Student: The target is bacterial ribosome-binding factor A, which helps the small ribosomal subunit mature. The site spans several strands and their neighboring helices and loops.

Target sequence: MDNFQFKRSDRVAQQIQDIISNIIATKVIVQGLGLATITKVKTSQNLRFSRIYLSFMGNSIVPEELIILMNRNVKEYRFHLGKELQIKYVPQIKFYHDNTFEEMEKISNLINKSKTDGTNAD

Starting minibinder, 68 residues: DEGLSEEEAIRLIIEIVEVIREILRLGEEKGYSERQVIWIIRQHLRFNPGNLRRILRALRNMRRPISQ

Tutor: All structures and binding effects here are predictions, not measurements. Replacements always refer to the binder, and each variant is compared with the best design so far, the reference.

Student: What does H44S+F47N, in the binder's second helix, do?

Tutor: The starting design has no reliable placement, so the old contacts are unknown. Predicted affinity rises, and this becomes the reference. N47 lies against target Q17 and hydrogen-bonds to the target backbone at T39, while S44 makes no lasting contact. The amide plausibly anchors the helix as phenylalanine cannot, though either replacement could be responsible.

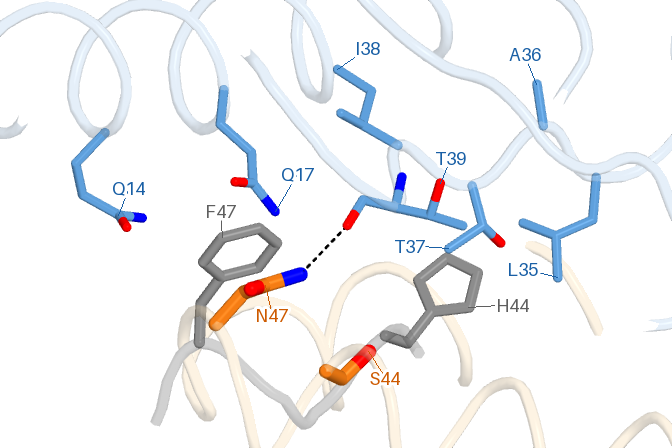
H44S+F47N near target Q17, T37 and T39, with old side chains gray, new ones orange and target residues blue. Each close-up shows one of several predicted models, with close polar atoms joined by dashes; a bond that most other predictions lack is treated as absent in the text.

Student: What about Q36I+N47E+M62L?

Tutor: Q36 bonds to the backbone of target F56 and touches target M57 and F101. N47 meets target Q17 and T39, and loop residue M62 covers target G34 and L35. Predicted affinity falls steeply, and no dependable pose remains. Three contact points change together, so the cause is unresolved.

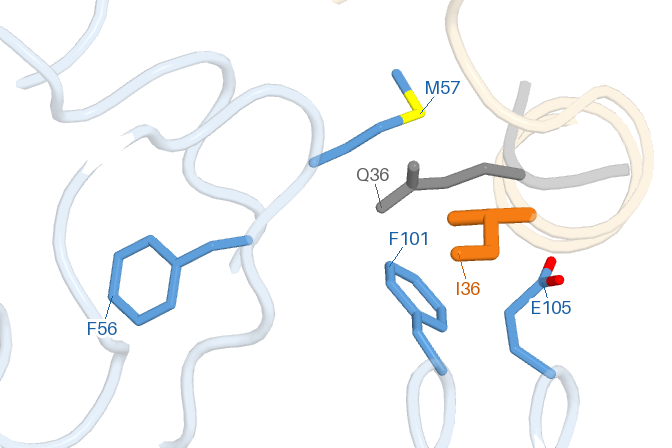
Q36I beside target F56, M57 and F101.

Student: And Q36Y+I66L?

Tutor: Q36 has those same partners, while I66, in the tail, has no stable one. Predicted affinity falls, and the placement becomes uncertain. Tyrosine may be too bulky at position 36, but its effect is not isolated.

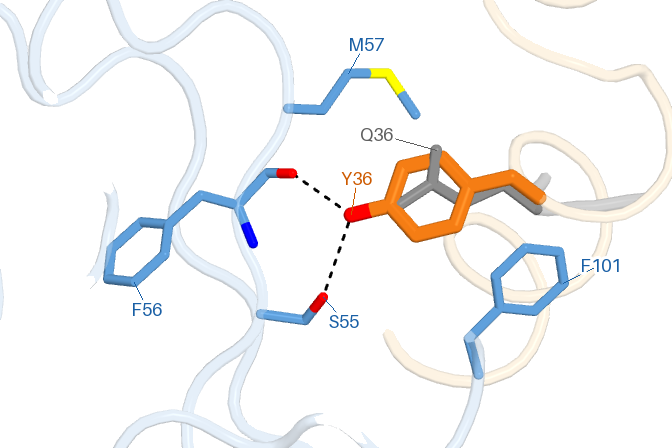
Q36Y with target S55, F56, M57 and F101.

Student: How does I40H fare?

Tutor: I40, on the second helix, rests against target L35 and M57. Predicted affinity rises, giving a new reference. H40 keeps both partners, adds target T37, S55 and F56, and hydrogen-bonds to that threonine. A flat ring with polar nitrogens seems to suit strands that mix greasy and hydroxyl-bearing side chains.

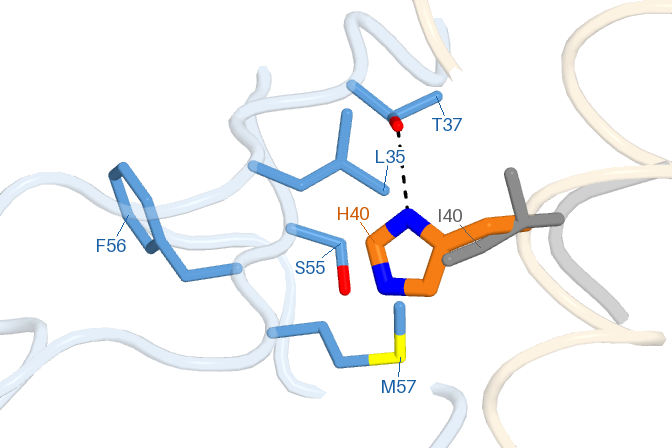
I40H among target L35, T37, S55, F56 and M57.

Student: What happens with R35M+S44L+R54L?

Tutor: R35 touches target F101 and forms a salt bridge with target E105. S44 grazes target T37, and R54, on the third helix, meets target S21 and N22. There is a large fall in predicted affinity, with no trustworthy pose. The lost charge pair or added bulk at position 44 could contribute.

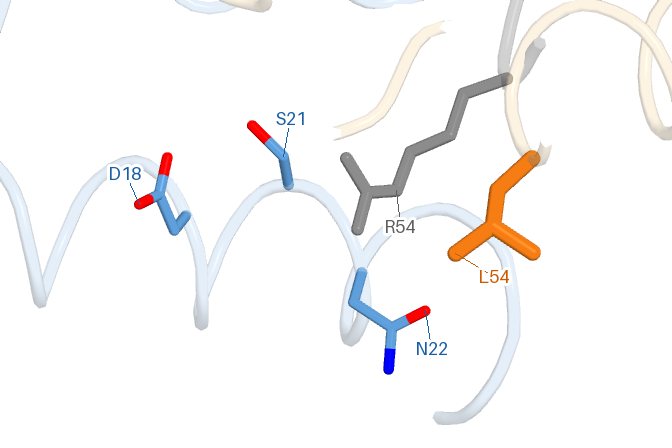
R54L overlaid on the reference's pose, near target D18, S21 and N22.

Student: What comes of V37D+W39N?

Tutor: On the second helix, V37 touches target M57, and W39 spreads across target T39, S55, T100, F101 and M104. Predicted affinity drops sharply, and the binder cannot be placed reliably. Small polar groups probably cover this largely hydrophobic surface poorly, and burying aspartate's charge is costly.

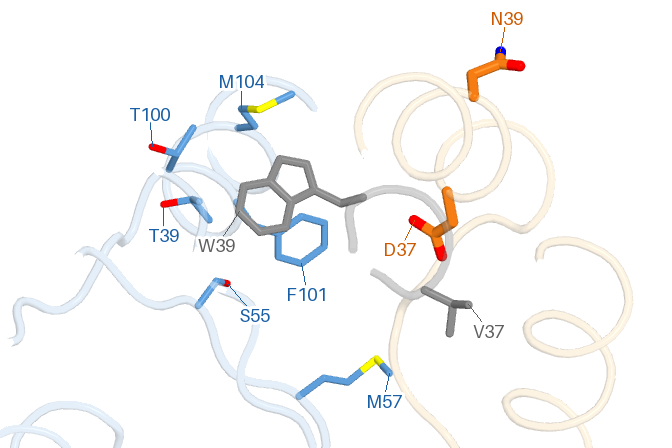
V37D+W39N overlaid on the reference's pose, near target M57, F101 and M104.

Student: What does R54L do alone?

Tutor: R54 lies against target S21 and N22. Predicted affinity rises, and the replacement carries forward. L54 retains only target S21. Elsewhere, binder R57 reaches target T26, and binder W39 trades packing against target T39 and S55 for a hydrogen bond to that serine. The shorter side chain may let the binder settle differently. This also points toward R35M or S44L in the earlier triple.

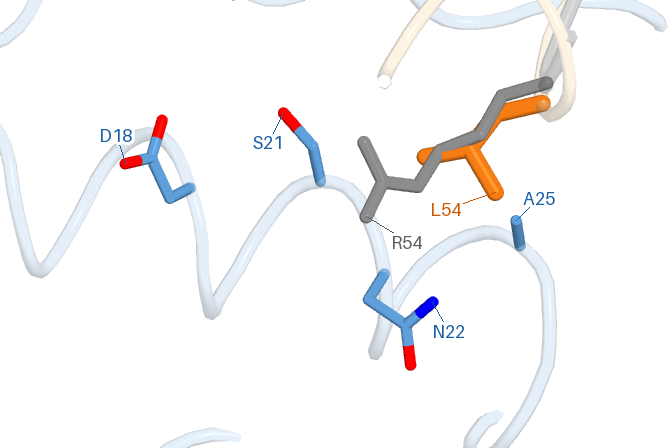
R54L beside target D18, S21, N22 and A25.

Student: How about W39Y?

Tutor: W39 bonds to target S55 and covers target T100, F101 and M104. Predicted affinity is essentially unchanged, so the reference keeps tryptophan. Y39 still touches target F101 and M104, suggesting that another aromatic ring can supply the main packing here.

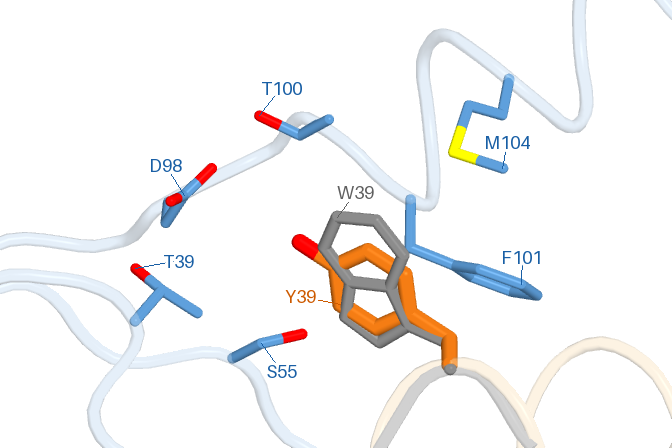
W39Y with target S55, T100, F101 and M104.

Student: And W39Q?

Tutor: Starting from those same tryptophan contacts, predicted affinity falls a long way. No convincing pose emerges. Glutamine can form hydrogen bonds, so the contrast with tyrosine suggests that the broad aromatic face is what matters.

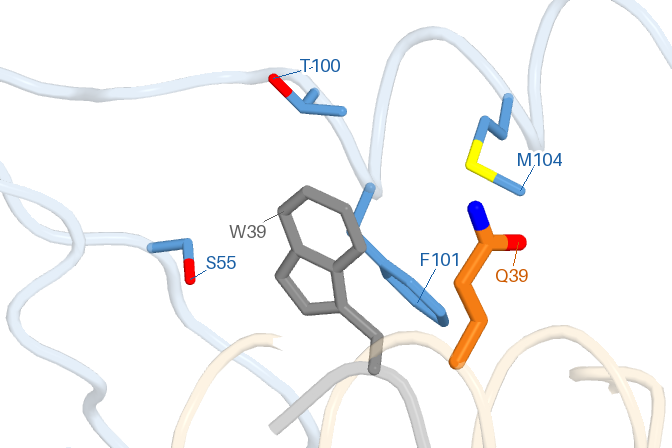
W39Q near target S55, T100, F101 and M104.

Student: What does A58I do on the third helix?

Tutor: A58 sits against target L35. The replacement brings a steep fall in predicted affinity. I58 still touches that leucine, but binder L54 and R57 lose target S21 and T26, respectively. Isoleucine may wedge the third helix away from the target.

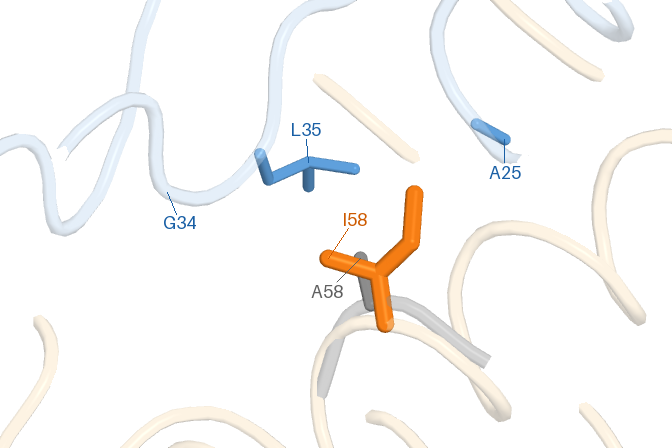
A58I beside target A25, G34 and L35.

Student: What about R21L+Q36E+Q43I?

Tutor: R21, on the first helix, has no regular target partner. Q36 meets target F56, M57 and F101, and Q43 touches target T39. Predicted affinity rises, and all three enter the reference. L21 stays off the interface, and E36 keeps its packing without the bond to target F56. I43 spans target T37 and T39, while binder R46 gains a bond to the latter's backbone. Isoleucine against the threonine methyl groups is a plausible benefit, though no variant isolates it.

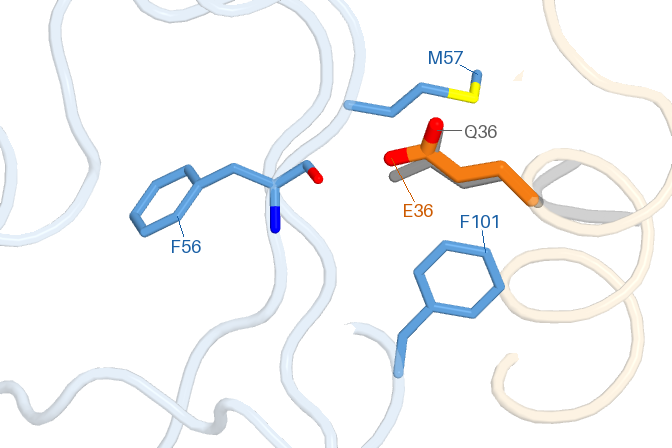
Q36E with target F56, M57 and F101.

Student: What follows from E36I?

Tutor: E36 rests on target M57 and F101. Predicted affinity holds about level, and the reference stands. I36 touches the same pair, so this position seems to need packing more than charge. That makes Q36I a less likely cause of the earlier fall with N47E+M62L.

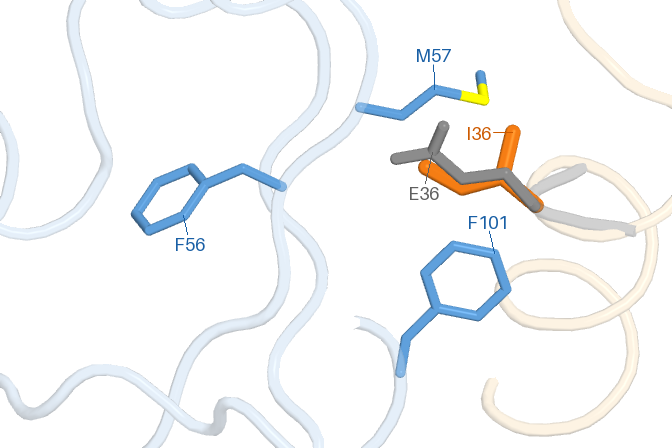
E36I beside target F56, M57 and F101.

Student: How does W39Y+S44H turn out?

Tutor: W39 covers target T100, F101 and M104, while S44 has no persistent contact. Predicted affinity falls heavily. Y39 keeps those partners, and H44 reaches target L35 and bonds to target T37, but the binder shifts. Its E36 and V37 lose target M57, and its H40 loses target L35. Since W39Y alone is neutral on an earlier reference, the histidine or the pairing probably disturbs the fit.

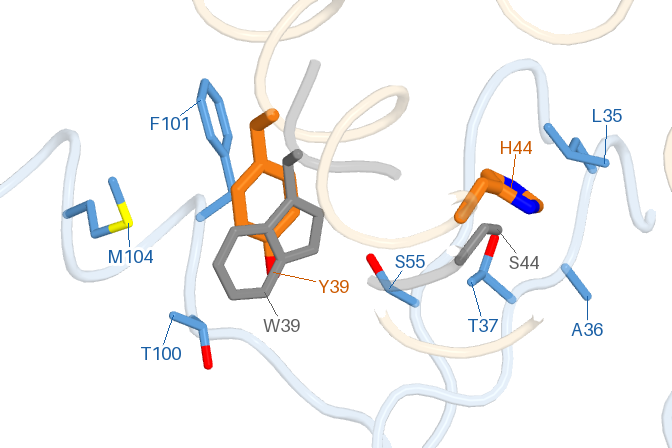
W39Y+S44H near target L35, T37, F101 and M104.

Student: And Y32G+I43P?

Tutor: Loop residue Y32 touches target M57 and G58, and I43 touches target T37 and T39. Predicted affinity plunges, leaving no reliable pose. Glycine removes a ring and proline tends to break helices, so either could be responsible.

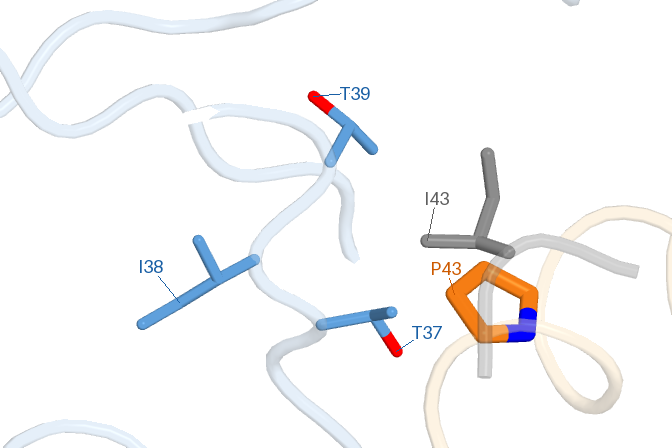
I43P beside target T37, I38 and T39.

Student: What is the effect of E36L+A58V?

Tutor: E36 contacts target M57 and F101, and A58 contacts target L35. Predicted affinity hardly moves, and neither is kept. Both new residues preserve those contacts, and V58 adds target A25. Valine apparently fits where isoleucine, one carbon larger, does not.

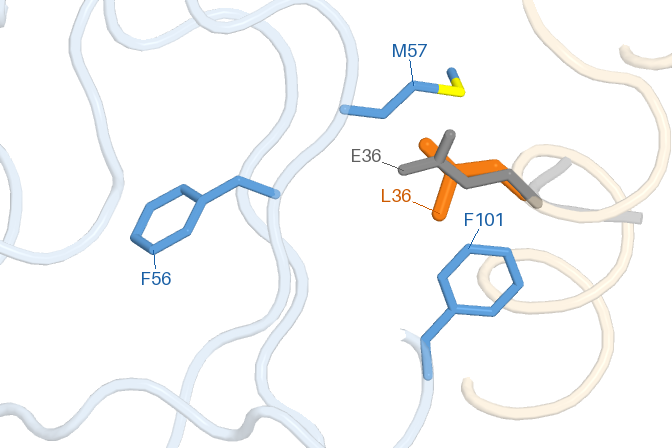
E36L with target F56, M57 and F101.

Student: What about W39Y+S44H+A58I?

Tutor: W39 lies on target T100, F101 and M104, A58 lies on target L35, and S44 has no fixed partner. Predicted affinity falls far below the reference. Y39 retains target F101 and M104, but neither H44 nor I58 holds a contact, and binder E36, V37 and H40 again lose packing. Extra bulk at positions 44 and 58 probably interferes with seating.

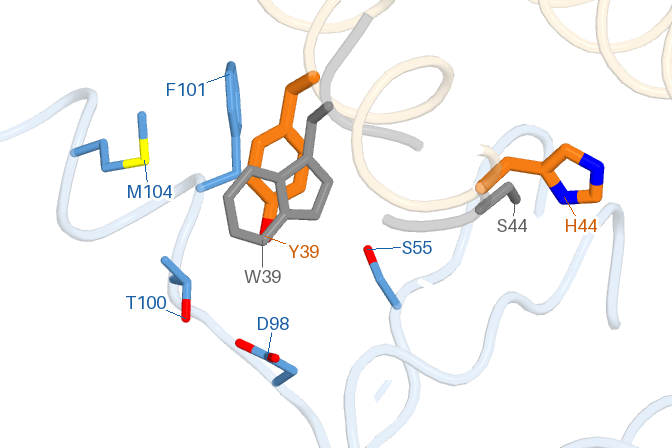
W39Y+S44H with target S55, T100, F101 and M104.

Student: How does E36I+N47E compare?

Tutor: E36 touches target M57 and F101, while N47 now hydrogen-bonds with target Q14, Q17 and the backbone of I38. Predicted affinity drops greatly, and the pose is unresolved. E36I alone is neutral, which implicates N47E. Glutamate is longer, its side chain cannot donate a hydrogen bond, and it may be repelled by nearby target D18.

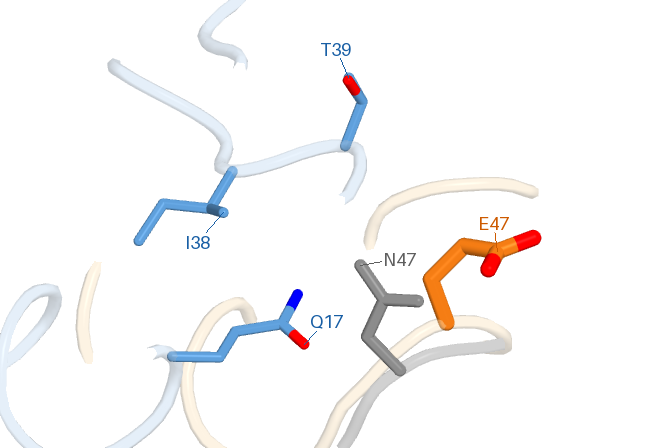
N47E beside target Q17, I38 and T39.

Student: What happens with R35E+L54M?

Tutor: R35 pairs with target E105, and L54 touches target S21. Predicted affinity falls. M54 reaches target S21, N22 and A25, but E35 only brushes target F101. Swapping a salt bridge for like charges may outweigh the broader packing, though the two effects are not separated.

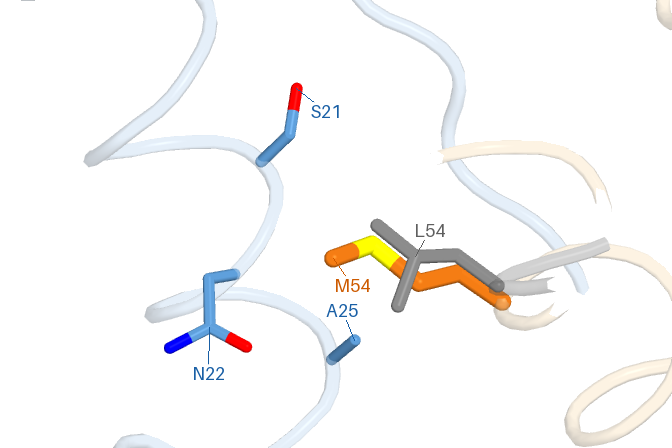
L54M near target S21, N22 and A25.

Student: And A58V alone?

Tutor: A58 rests against target L35. Predicted affinity stays about the same, so alanine remains. V58 again adds target A25, suggesting that there is room for it but little to gain.

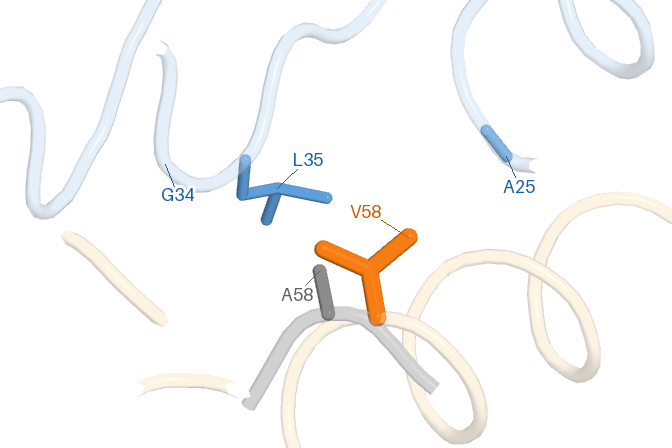
A58V beside target A25, G34 and L35.

Student: Which design is best overall?

Tutor: The reference carrying R21L+Q36E+I40H+Q43I+H44S+F47N+R54L. Its predicted affinity is far above the starting design's, and its interface is modelled with confidence.

Final sequence: DEGLSEEEAIRLIIEIVEVILEILRLGEEKGYSEREVIWHIRISLRNNPGNLRLILRALRNMRRPISQ

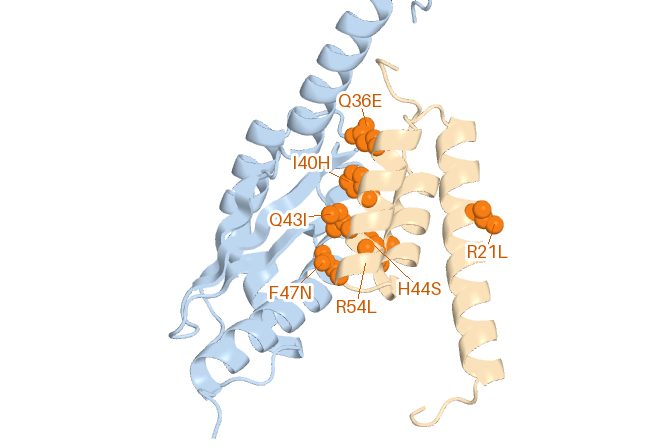
The whole final complex, with the target pale blue, the binder pale orange and side chains that differ from the start as orange spheres.

Student: So what does this target want from a binder?

Tutor: The predictions favor an interface carried mainly by the binder's second helix. They favor an aromatic ring at position 39 against target F101 and M104, histidine at 40 to pack across the strands and bond to target T37, and asparagine at 47 for target Q17 and the nearby backbone. Isoleucine at 43 over the target threonines, a small residue at 44 and arginine at 35 opposite target E105 also appear suitable, although the evidence for these, as for 47, comes from combined replacements. Position 36 accepts glutamate, isoleucine or leucine.

On the third helix, the predictions prefer leucine to arginine at 54, and alanine or valine at 58. Binder Y32, V37 and M62 surround target M57, though none is tested alone. The changes to avoid are a nonaromatic polar residue at 39 and isoleucine at 58, and probably also bulk at 44, proline within the second helix, and negative charge at 35, 37 or 47.